# Side-chain replacements in a minibinder against Bcl-2-like protein 15

The starting design was a 63-residue minibinder with an N-terminal loop and two helices. It could not be placed reliably on its target, Bcl-2-like protein 15 from Protacanthopterygii. All structures and binding effects described here came from computation, not experiment.

Target sequence: MSPRDIEQQTFDIIRCFFEEEQNPVCNRKVYGGIESDGPGDDDGFDPVVIADKLRELGDDFEVKFIQPHIRKLQQAVADKAVEEFARTVDSLCAAQRTEVAPEMQLLRASMALGLYVKKTCPDLRATIQSCMTAFINTRLAGWITQQGGWDQVTMV

Starting design: SPFRFFSREQRSLVRSFIMRLTRHRLEELLEQARETSDPRERRRLMREYYRVRRRYRRRFGNQ

Modelled complex:
């Protein structure tokens, strides 16, 4: 097989790779893999099949190596934001004297911080919502359950 | 900004938190823009990045 044959096959494979989802029927006619019953049949080369295998290889690599790393990085970033939120809530409570239960103090401070950020920093809305949810689930959900649920802790 | 729930000392803590969280959001937007393969999504993320950065600089200077 000559170097020009490889170059033409590479061109056909890469073209199929980029065009497969747009016009698969048209691409099959161009590559002739369906009607390959002539003399000296060269069915050993099918750029559609090869492009599909290369696409599967790329998808498998993304799933196995790329996507888990991206999710891990995103989770580490989210975890840092939750740590900063919790540290700030703890500092707000420590800086204030109060006559309410410690968990009610934490709840009030976390809601006040969340509300302020929601109101004044629209760019942080999704981030602060995630922080509040994680904080409540980690630090307050047990206490809320012990009090008899959300209805009980929100009674005036 | 009116801080209905915060004393003077608490406002400093909240300001520091918002500054750090905004830096975090900016880093996140850059990472998302770098990782996406969709040019429309990349442009949308970069517009968001510059909008957030402008508000950050207005609120906190170059900190």
């Amino acid at each position: 097989m000559s170097p020009r044959d490889i170059e033409q096959q590479t061109f056909d494979i890469i073209r199929c790779f980029f065009e497969e989802e747009q016009n698969p029927v048209c691409n099959r006619k161009v590559y002739g893999g369906i009607e390959s019953d002539g003399p000296g049949d060269d069915d050993g080369f099918d750029p559609v099949v090869i492009a599909d295998k290369l696409r599967e290889l790329g998808d498998d690599f993304e799933v196995k190596f790329i996507q888990p790393h991206i999710r891990k990085l995103q989770q580490a970033v989210a975890d840092k934001a939750v740590e900063e939120f919790a540290r700030t809530v703890d500092s707000l409570c420590a800086a204030q004297r109060t006559e309410v239960a410690p968990e009610m103090q934490l709840l009030r401070a976390s809601m006040a911080l969340g509300l302020y950020v929601k109101k004044t920093c629209p760019d942080l809305r999704a981030t602060i919502q995630s922080c509040m949810t994680a904080f409540i689930n980690t630090r307050l959900a047990g206490w809320i359950t012990q009090q008899g649920g959300w209805d009980q802790v929100t009674m005036v | 900004s009116p801080f209905r729930f915060f004393s003077r000392e608490q406002r400093s803590l909240v300001r520091s938190f918002i500054m750090r969280l905004t830096r975090h959001r900016l880093e996140e937007l850059l990472e998302q823009a770098r990782e996406t393969s969709d040019p429309r999504e990349r442009r949308r993320l970069m517009r968001e990045y510059y909008r957030v950065r402008r508000r950050y600089r207005r609120r906190f200077g170059n900190q």

Each mutant was built on the baseline, meaning the best design up to that point. Replaced residues always belong to the binder.

## 1. Position 17

The first mutant carried tryptophan in place of Phe17, a first-helix residue with no assignable contacts. The predicted interaction between the target and this variant suffered, and the replacement was dropped. The binding mode remained uncertain, leaving no structural explanation.

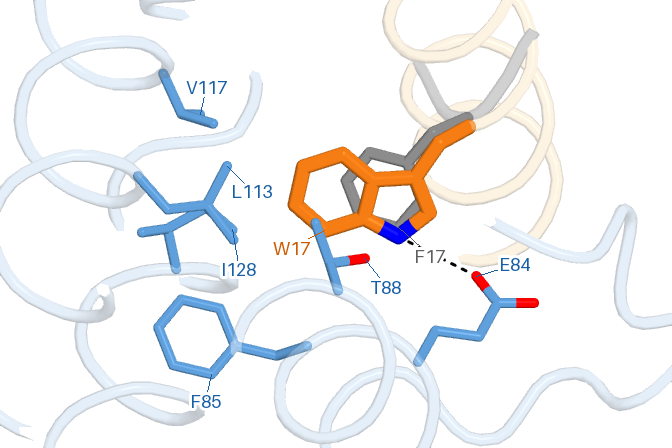
Tryptophan (orange) in place of Phe17 (gray), with target residues including Phe85, Leu113 and Ile128 in blue and the old binder laid onto the new pose. Dashes in these pictures mark polar contacts in a single prediction; the description keeps to bonds found in a majority of the models.

## 2. Positions 14 and 22

The first helix received tyrosine in place of Val14 and glycine in place of Thr22, neither of which had defined partners. The computed effect on binding was detrimental, and the baseline stood. Glycine can destabilize a helix, but with no dependable pose, neither replacement could be blamed.

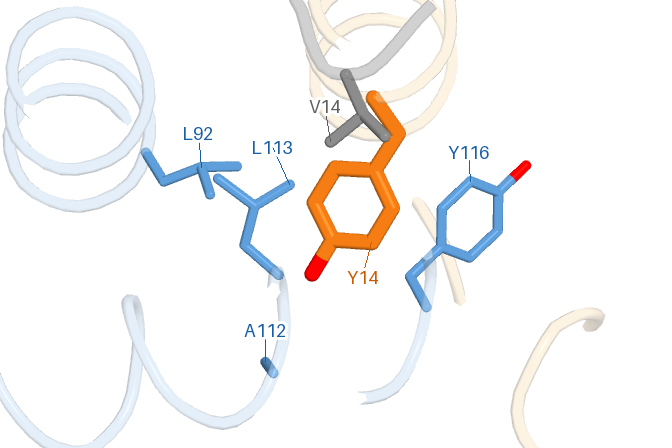
Tyrosine in place of Val14, with target Leu92, Ala112, Leu113 and Tyr116.

## 3. Positions 20 and 24

This mutant had tyrosine in place of Arg20 and tryptophan in place of His24, both first-helix sites of unknown contacts. Here the pair lowered predicted binding and was discarded. The complex was again too uncertain to interpret.

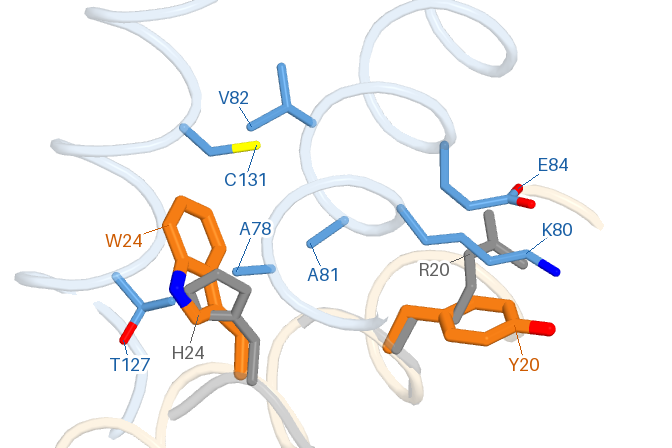
Tyrosine in place of Arg20 and tryptophan in place of His24, with target Lys80, Ala81 and Glu84 (old binder overlaid on the new pose).

## 4. Positions 3 and 24

Tryptophan in place of Phe3, in the loop, was combined with phenylalanine in place of His24. Neither original residue had established contacts. The modelled interaction with the target was essentially unaffected. No clear binding mode emerged, and the starting design remained the baseline.

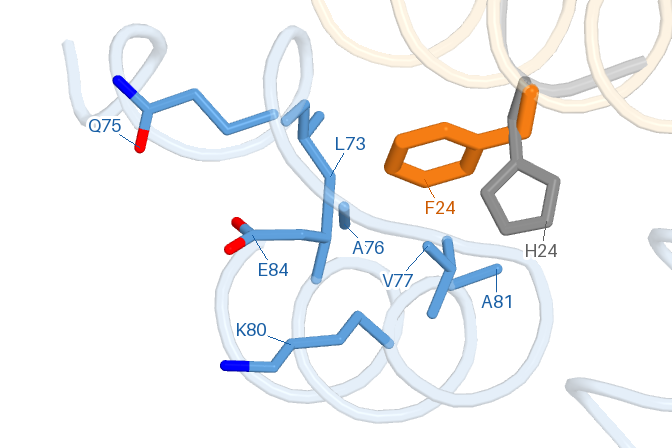
Phenylalanine in place of His24, with target Val77, Lys80 and Ala81 (old binder overlaid on the new pose).

## 5. Positions 2 and 59

Leucine in place of Pro2 and asparagine in place of Arg59 altered the loop and second helix, where partners were likewise undefined. The effect on predicted binding was about neutral. Placement stayed unresolved, and neither replacement was kept.

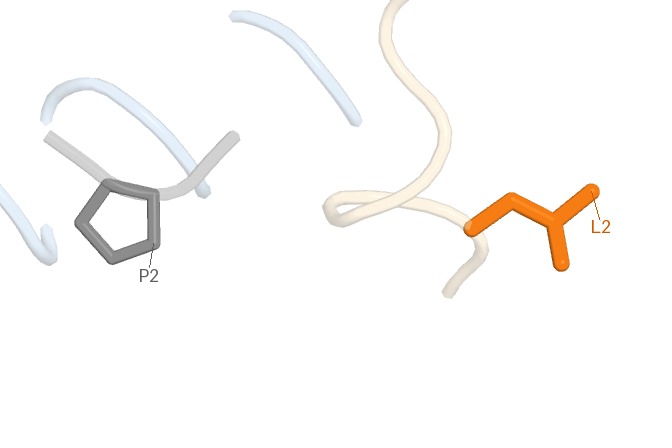
Leucine in place of Pro2, with no target residue near enough to draw (old binder overlaid on the new pose).

## 6. Positions 3 and 55

Tryptophan in place of Phe3 was paired with alanine in place of Arg55, a second-helix residue also lacking assignable contacts. Here the replacements raised predicted binding, and the mutant became the baseline.

The binder now had a defined pose, with Trp3 against target Tyr116 and Ala55 grazing target Asp123. The larger ring may have offered more nonpolar surface. However, Trp3 had also appeared in the neutral mutant 4, and neither replacement was tested alone.

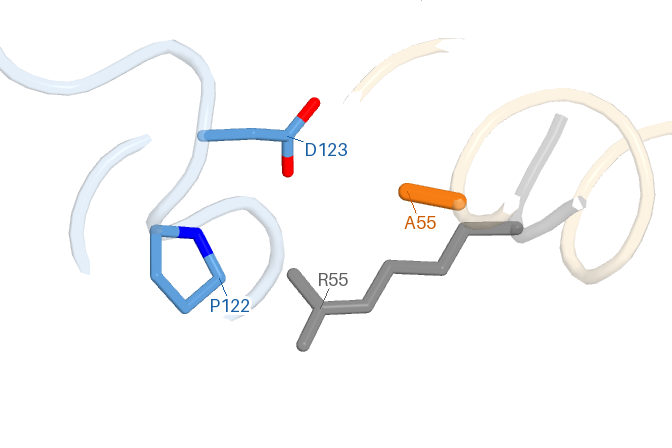
Alanine in place of Arg55, with target Pro122 and Asp123.

## 7. Position 48

Aspartate in place of Glu48 shortened a second-helix side chain that only brushed target Asp123. The predicted interaction was largely unaffected, so Glu48 stayed.

Asp48 made no lasting contact, suggesting a peripheral site. Among other shifts, target Asp123 traded its salt bridge with binder Arg59 for one with Arg51.

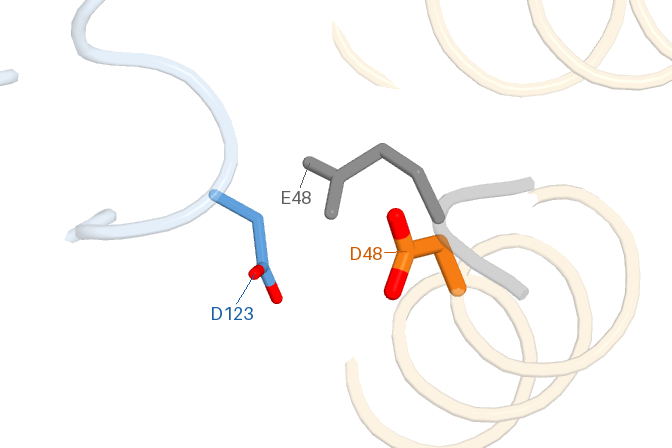
Aspartate in place of Glu48, with target Asp123.

## 8. Positions 3 and 18

This mutant carried glutamine in place of Trp3 and leucine in place of Ile18. Both original residues touched target Tyr116, and Ile18, on the first helix, also met Val117 and Cys121. The computed effect on binding was detrimental, and the pair was rejected.

The pose became uncertain again. Either losing the aromatic ring or altering the branching at position 18 could have loosened the fit around Tyr116.

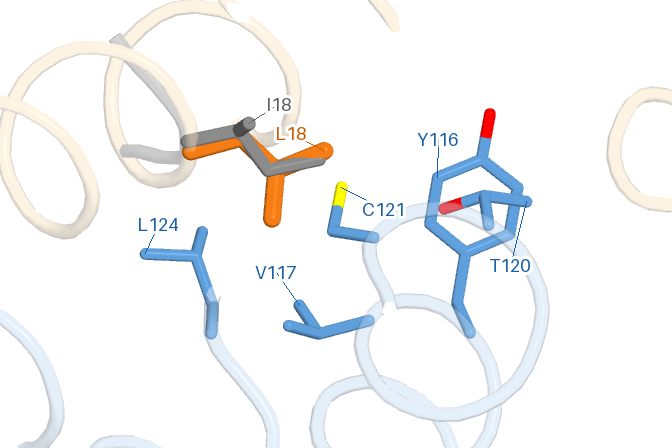
Leucine in place of Ile18, with target Tyr116, Val117 and Cys121 (variant overlaid on the earlier pose).

## 9. Positions 31 and 32

Isoleucine in place of Glu31 and arginine in place of Gln32 changed two first-helix residues that had no persistent target contact. Here the pair raised predicted binding greatly, and both were carried forward.

Ile31 lay against target Leu73 and Gln74, whereas Arg32 only skimmed Gln74. A nonpolar side chain beside Leu73 plausibly extended the hydrophobic interface, although the two contributions were not separated.

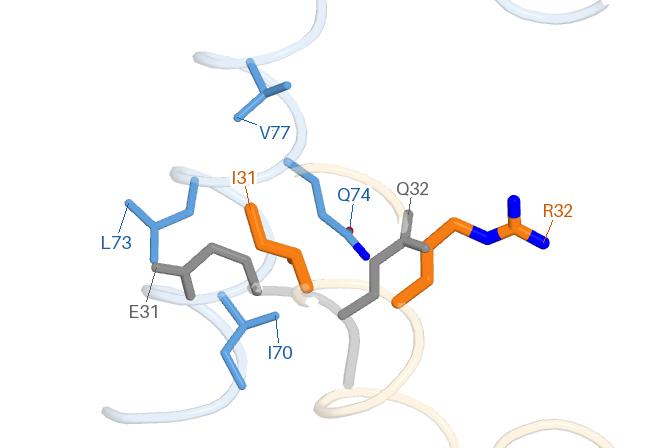
Isoleucine in place of Glu31 and arginine in place of Gln32, with target Ile70, Leu73, Gln74 and Val77.

## 10. Positions 2 and 14

Glycine in place of Pro2 accompanied asparagine in place of Val14. Both original residues rested on target Tyr116, and Val14 also on Leu113. The modelled interaction suffered severely, and the baseline was retained.

Gly2 lost hold of the target, while Asn14 kept valine's neighbours. A polar amide on this hydrophobic patch, a more flexible loop, or both may have been responsible.

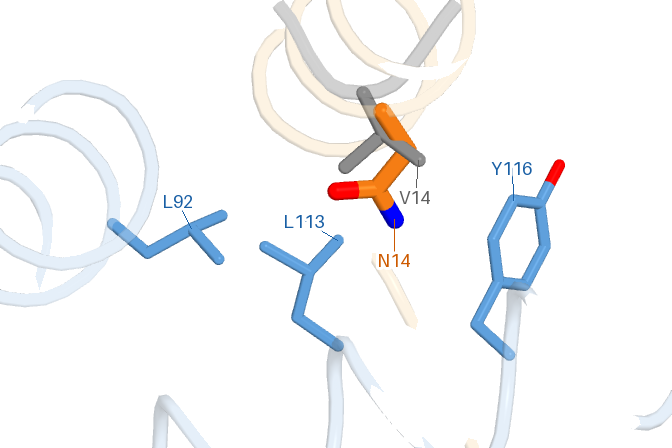
Asparagine in place of Val14, with target Leu92, Leu113 and Tyr116.

## 11. Positions 25 and 52

This mutant had threonine in place of Arg25, which leaned on target Leu124 from the first helix, and isoleucine in place of Val52, which scarcely reached target Asp123 from the second. The effect on predicted binding was unfavorable, and neither was adopted.

Thr25 still met Leu124 and hydrogen-bonded to target Thr127, while Ile52 settled against Asp123. Binder Pro2 and Arg59 lost contacts, but they had also done so in the neutral mutant 7, so the contacts did not readily explain the decline.

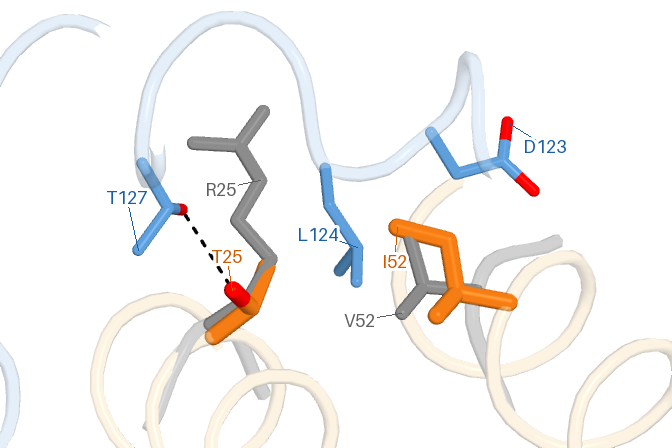
Threonine in place of Arg25 and isoleucine in place of Val52, with target Asp123, Leu124 and Thr127.

## 12. Positions 24 and 51

Tyrosine in place of His24 came with isoleucine in place of Arg51. His24 contacted target Lys80 and Ala81, while Arg51, on the second helix, had no stable partner. Here the pair kept predicted binding roughly steady, leaving the baseline unchanged.

Tyr24 additionally reached target Val77, and Ile51 stayed unengaged. The wider contact brought no evident net benefit.

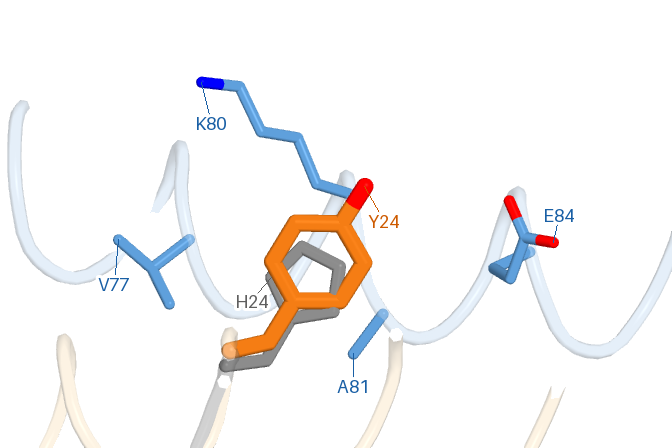
Tyrosine in place of His24, with target Val77, Lys80, Ala81 and Glu84.

## 13. Positions 21 and 22

The first helix received threonine in place of Leu21 and glutamine in place of Thr22. Both original residues touched target Leu124, and Leu21 extended to Thr127 and Ile128. The computed interaction suffered greatly, and the mutant was set aside.

Thr21 retained only Leu124, while Gln22 kept that contact and added a hydrogen bond to target Asp123. The new bond probably could not offset the lost leucine packing, though neither replacement was isolated.

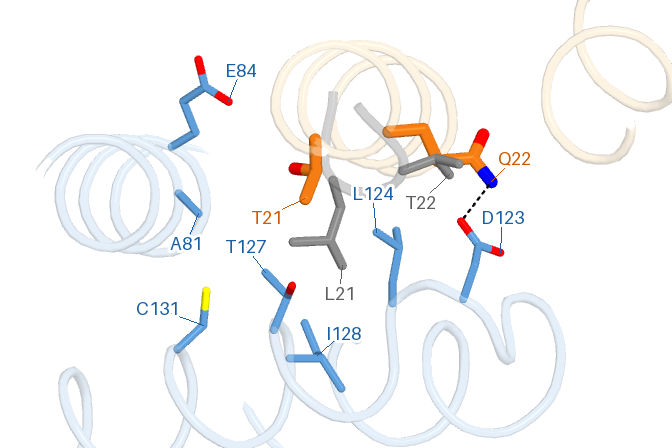
Threonine in place of Leu21 and glutamine in place of Thr22, with target Asp123, Leu124, Thr127 and Ile128.

## 14. Positions 17 and 52

Glycine in place of Phe17 was combined with isoleucine in place of Val52. Phe17 nestled among target Glu84, Phe85, Thr88, Leu113 and Ile128, whereas Val52 grazed Asp123. The predicted effect on binding was strongly detrimental, and both were dropped.

The binder could no longer be placed reliably. Glycine likely emptied a mostly hydrophobic pocket and weakened the helix, but Ile52, also present in mutant 11, may have contributed.

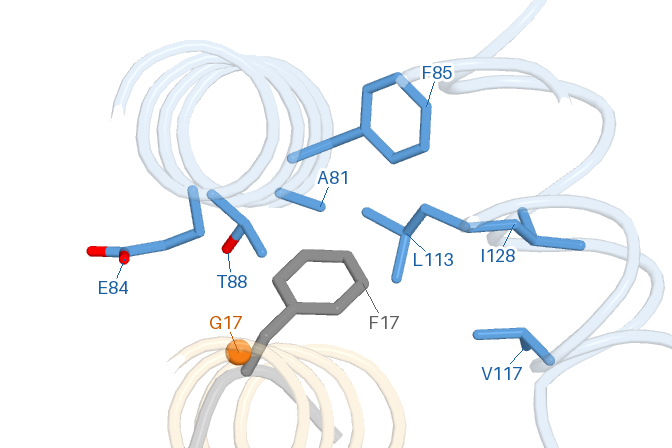
Glycine in place of Phe17, with target Phe85, Thr88, Leu113 and Ile128.

## 15. Positions 25 and 34

Glutamine in place of Arg25 and lysine in place of Arg34 changed first-helix residues lying against target Leu124 and Ile70, respectively. Here the pair lowered modelled binding sharply, and both arginines stayed.

Gln25 kept Leu124 and hydrogen-bonded to the backbone of target Asp123, but Lys34 disengaged and binder Ile31 lost target Gln74. This end of the helix may have loosened. Binder Glu48 also approached the like-charged Asp123, a possible further cost.

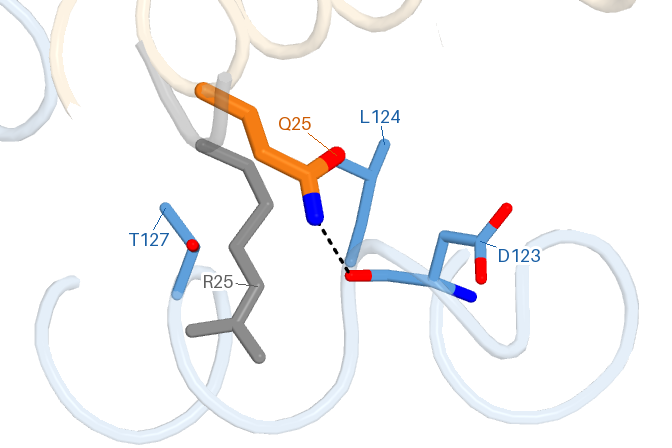
Glutamine in place of Arg25, with target Asp123, Leu124 and Thr127.

## 16. Position 17

Valine in place of Phe17 was the sole replacement, at the pocket lined by target Phe85, Leu113 and Ile128. The predicted interaction between the target and this variant suffered, so phenylalanine was retained.

Val17 still touched target Glu84, Thr88 and Leu113 but fell short of Phe85 and Ile128. Hydrophobicity alone was apparently insufficient without the size and shape to fill the pocket.

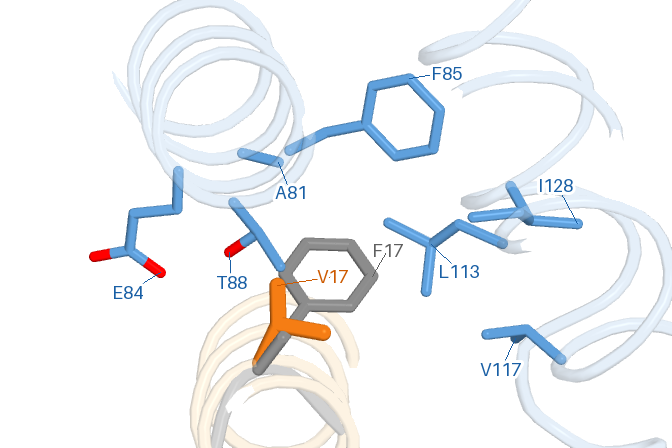
Valine in place of Phe17, with target Glu84, Phe85, Thr88, Leu113 and Ile128.

## 17. Position 24

This mutant carried only leucine in place of His24, which sat against target Lys80 and Ala81. The computed effect on binding was favorable, and it became the baseline.

Leu24 kept both partners and added target Val77, while binder Leu21 gained Ala81. Tyrosine had made the same contacts in mutant 12 without benefit, so leucine's compact aliphatic shape may have fitted better. The aromatic replacements here, however, were only tested alongside other changes.

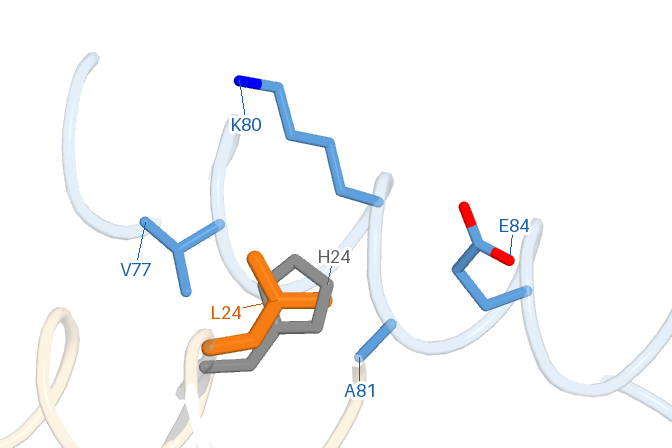
Leucine in place of His24, with target Val77, Lys80, Ala81 and Glu84.

## 18. Position 35

Alanine in place of Glu35 truncated a first-helix residue that touched target Ile70 and hydrogen-bonded to Gln74. Here the replacement kept predicted binding about steady and was not adopted.

Ala35 preserved the Ile70 contact without the hydrogen bond, suggesting that the bond contributed little.

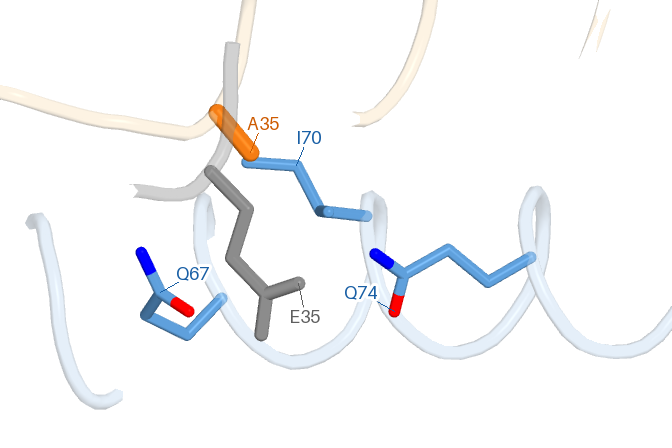
Alanine in place of Glu35, with target Gln67, Ile70 and Gln74.

## 19. Positions 35 and 51

Leucine in place of Glu35 was paired with glutamate in place of Arg51. In this baseline Glu35 met target Ile70 and Gln74, and Arg51 rested on target Asp123. The modelled interaction was practically unaffected, and the baseline stood.

Leu35 contacted only Ile70, and Glu51 had no regular partner. Both original side chains therefore seemed dispensable.

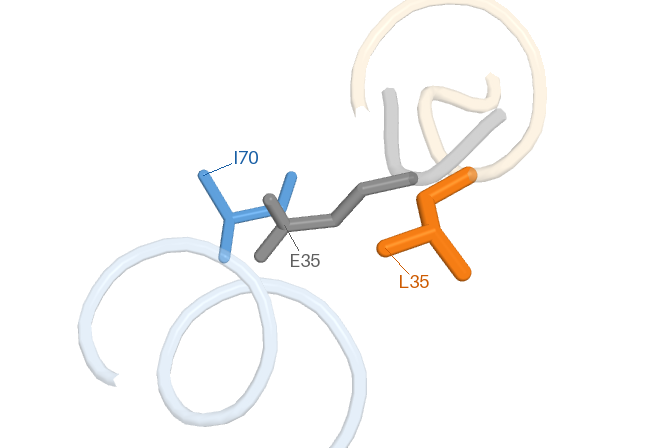
Leucine in place of Glu35, with target Ile70 (old binder overlaid on the new pose).

## The final design and the target's preferences

Mutant 17 was the best design overall, with a confidently modelled interface and far better predicted binding than the start. It carried the replacements Trp3, Leu24, Ile31, Arg32 and Ala55.

Final design: SPWRFFSREQRSLVRSFIMRLTRLRLEELLIRARETSDPRERRRLMREYYRVRRAYRRRFGNQ

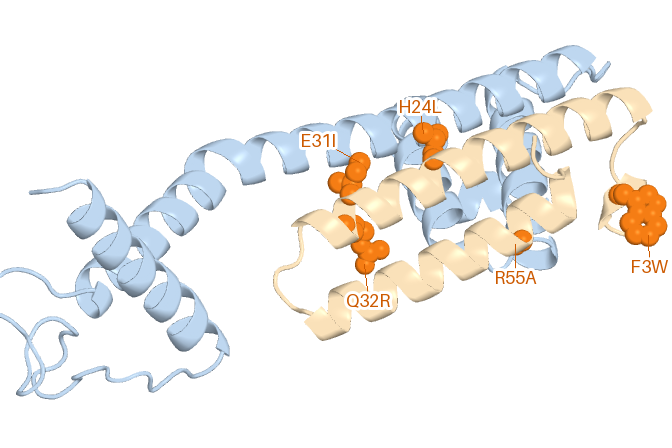
The final complex, with the target pale blue, the binder pale orange and side chains differing from the start as orange spheres.

The predictions favored a long nonpolar face on the binder's first helix. At its centre, Phe17 filled the pocket formed by target Phe85, Leu113 and Ile128. Valine fared worse there, as did tryptophan in the poorly placed starting design. Leucine was preferred at position 24, against target Val77, Lys80 and Ala81. Paired replacements suggested, less directly, a need for aliphatic side chains at Val14 and Ile18 near target Tyr116, at Leu21 near target Leu124, and at Ile31 near target Leu73.

Around this core, binder Pro2 and Phe6 covered target Tyr116, and binder Arg20, Arg34 and Arg59 formed salt bridges with target Glu84, Glu62 and Asp123, respectively. The Arg59 bridge appeared exchangeable, and binder positions 35, 48 and 51 tolerated change. The predictions argued against shrinking Phe17, placing polar residues at 14 or 21, or giving up Arg25 and Arg34 for shorter side chains, even when new hydrogen bonds formed.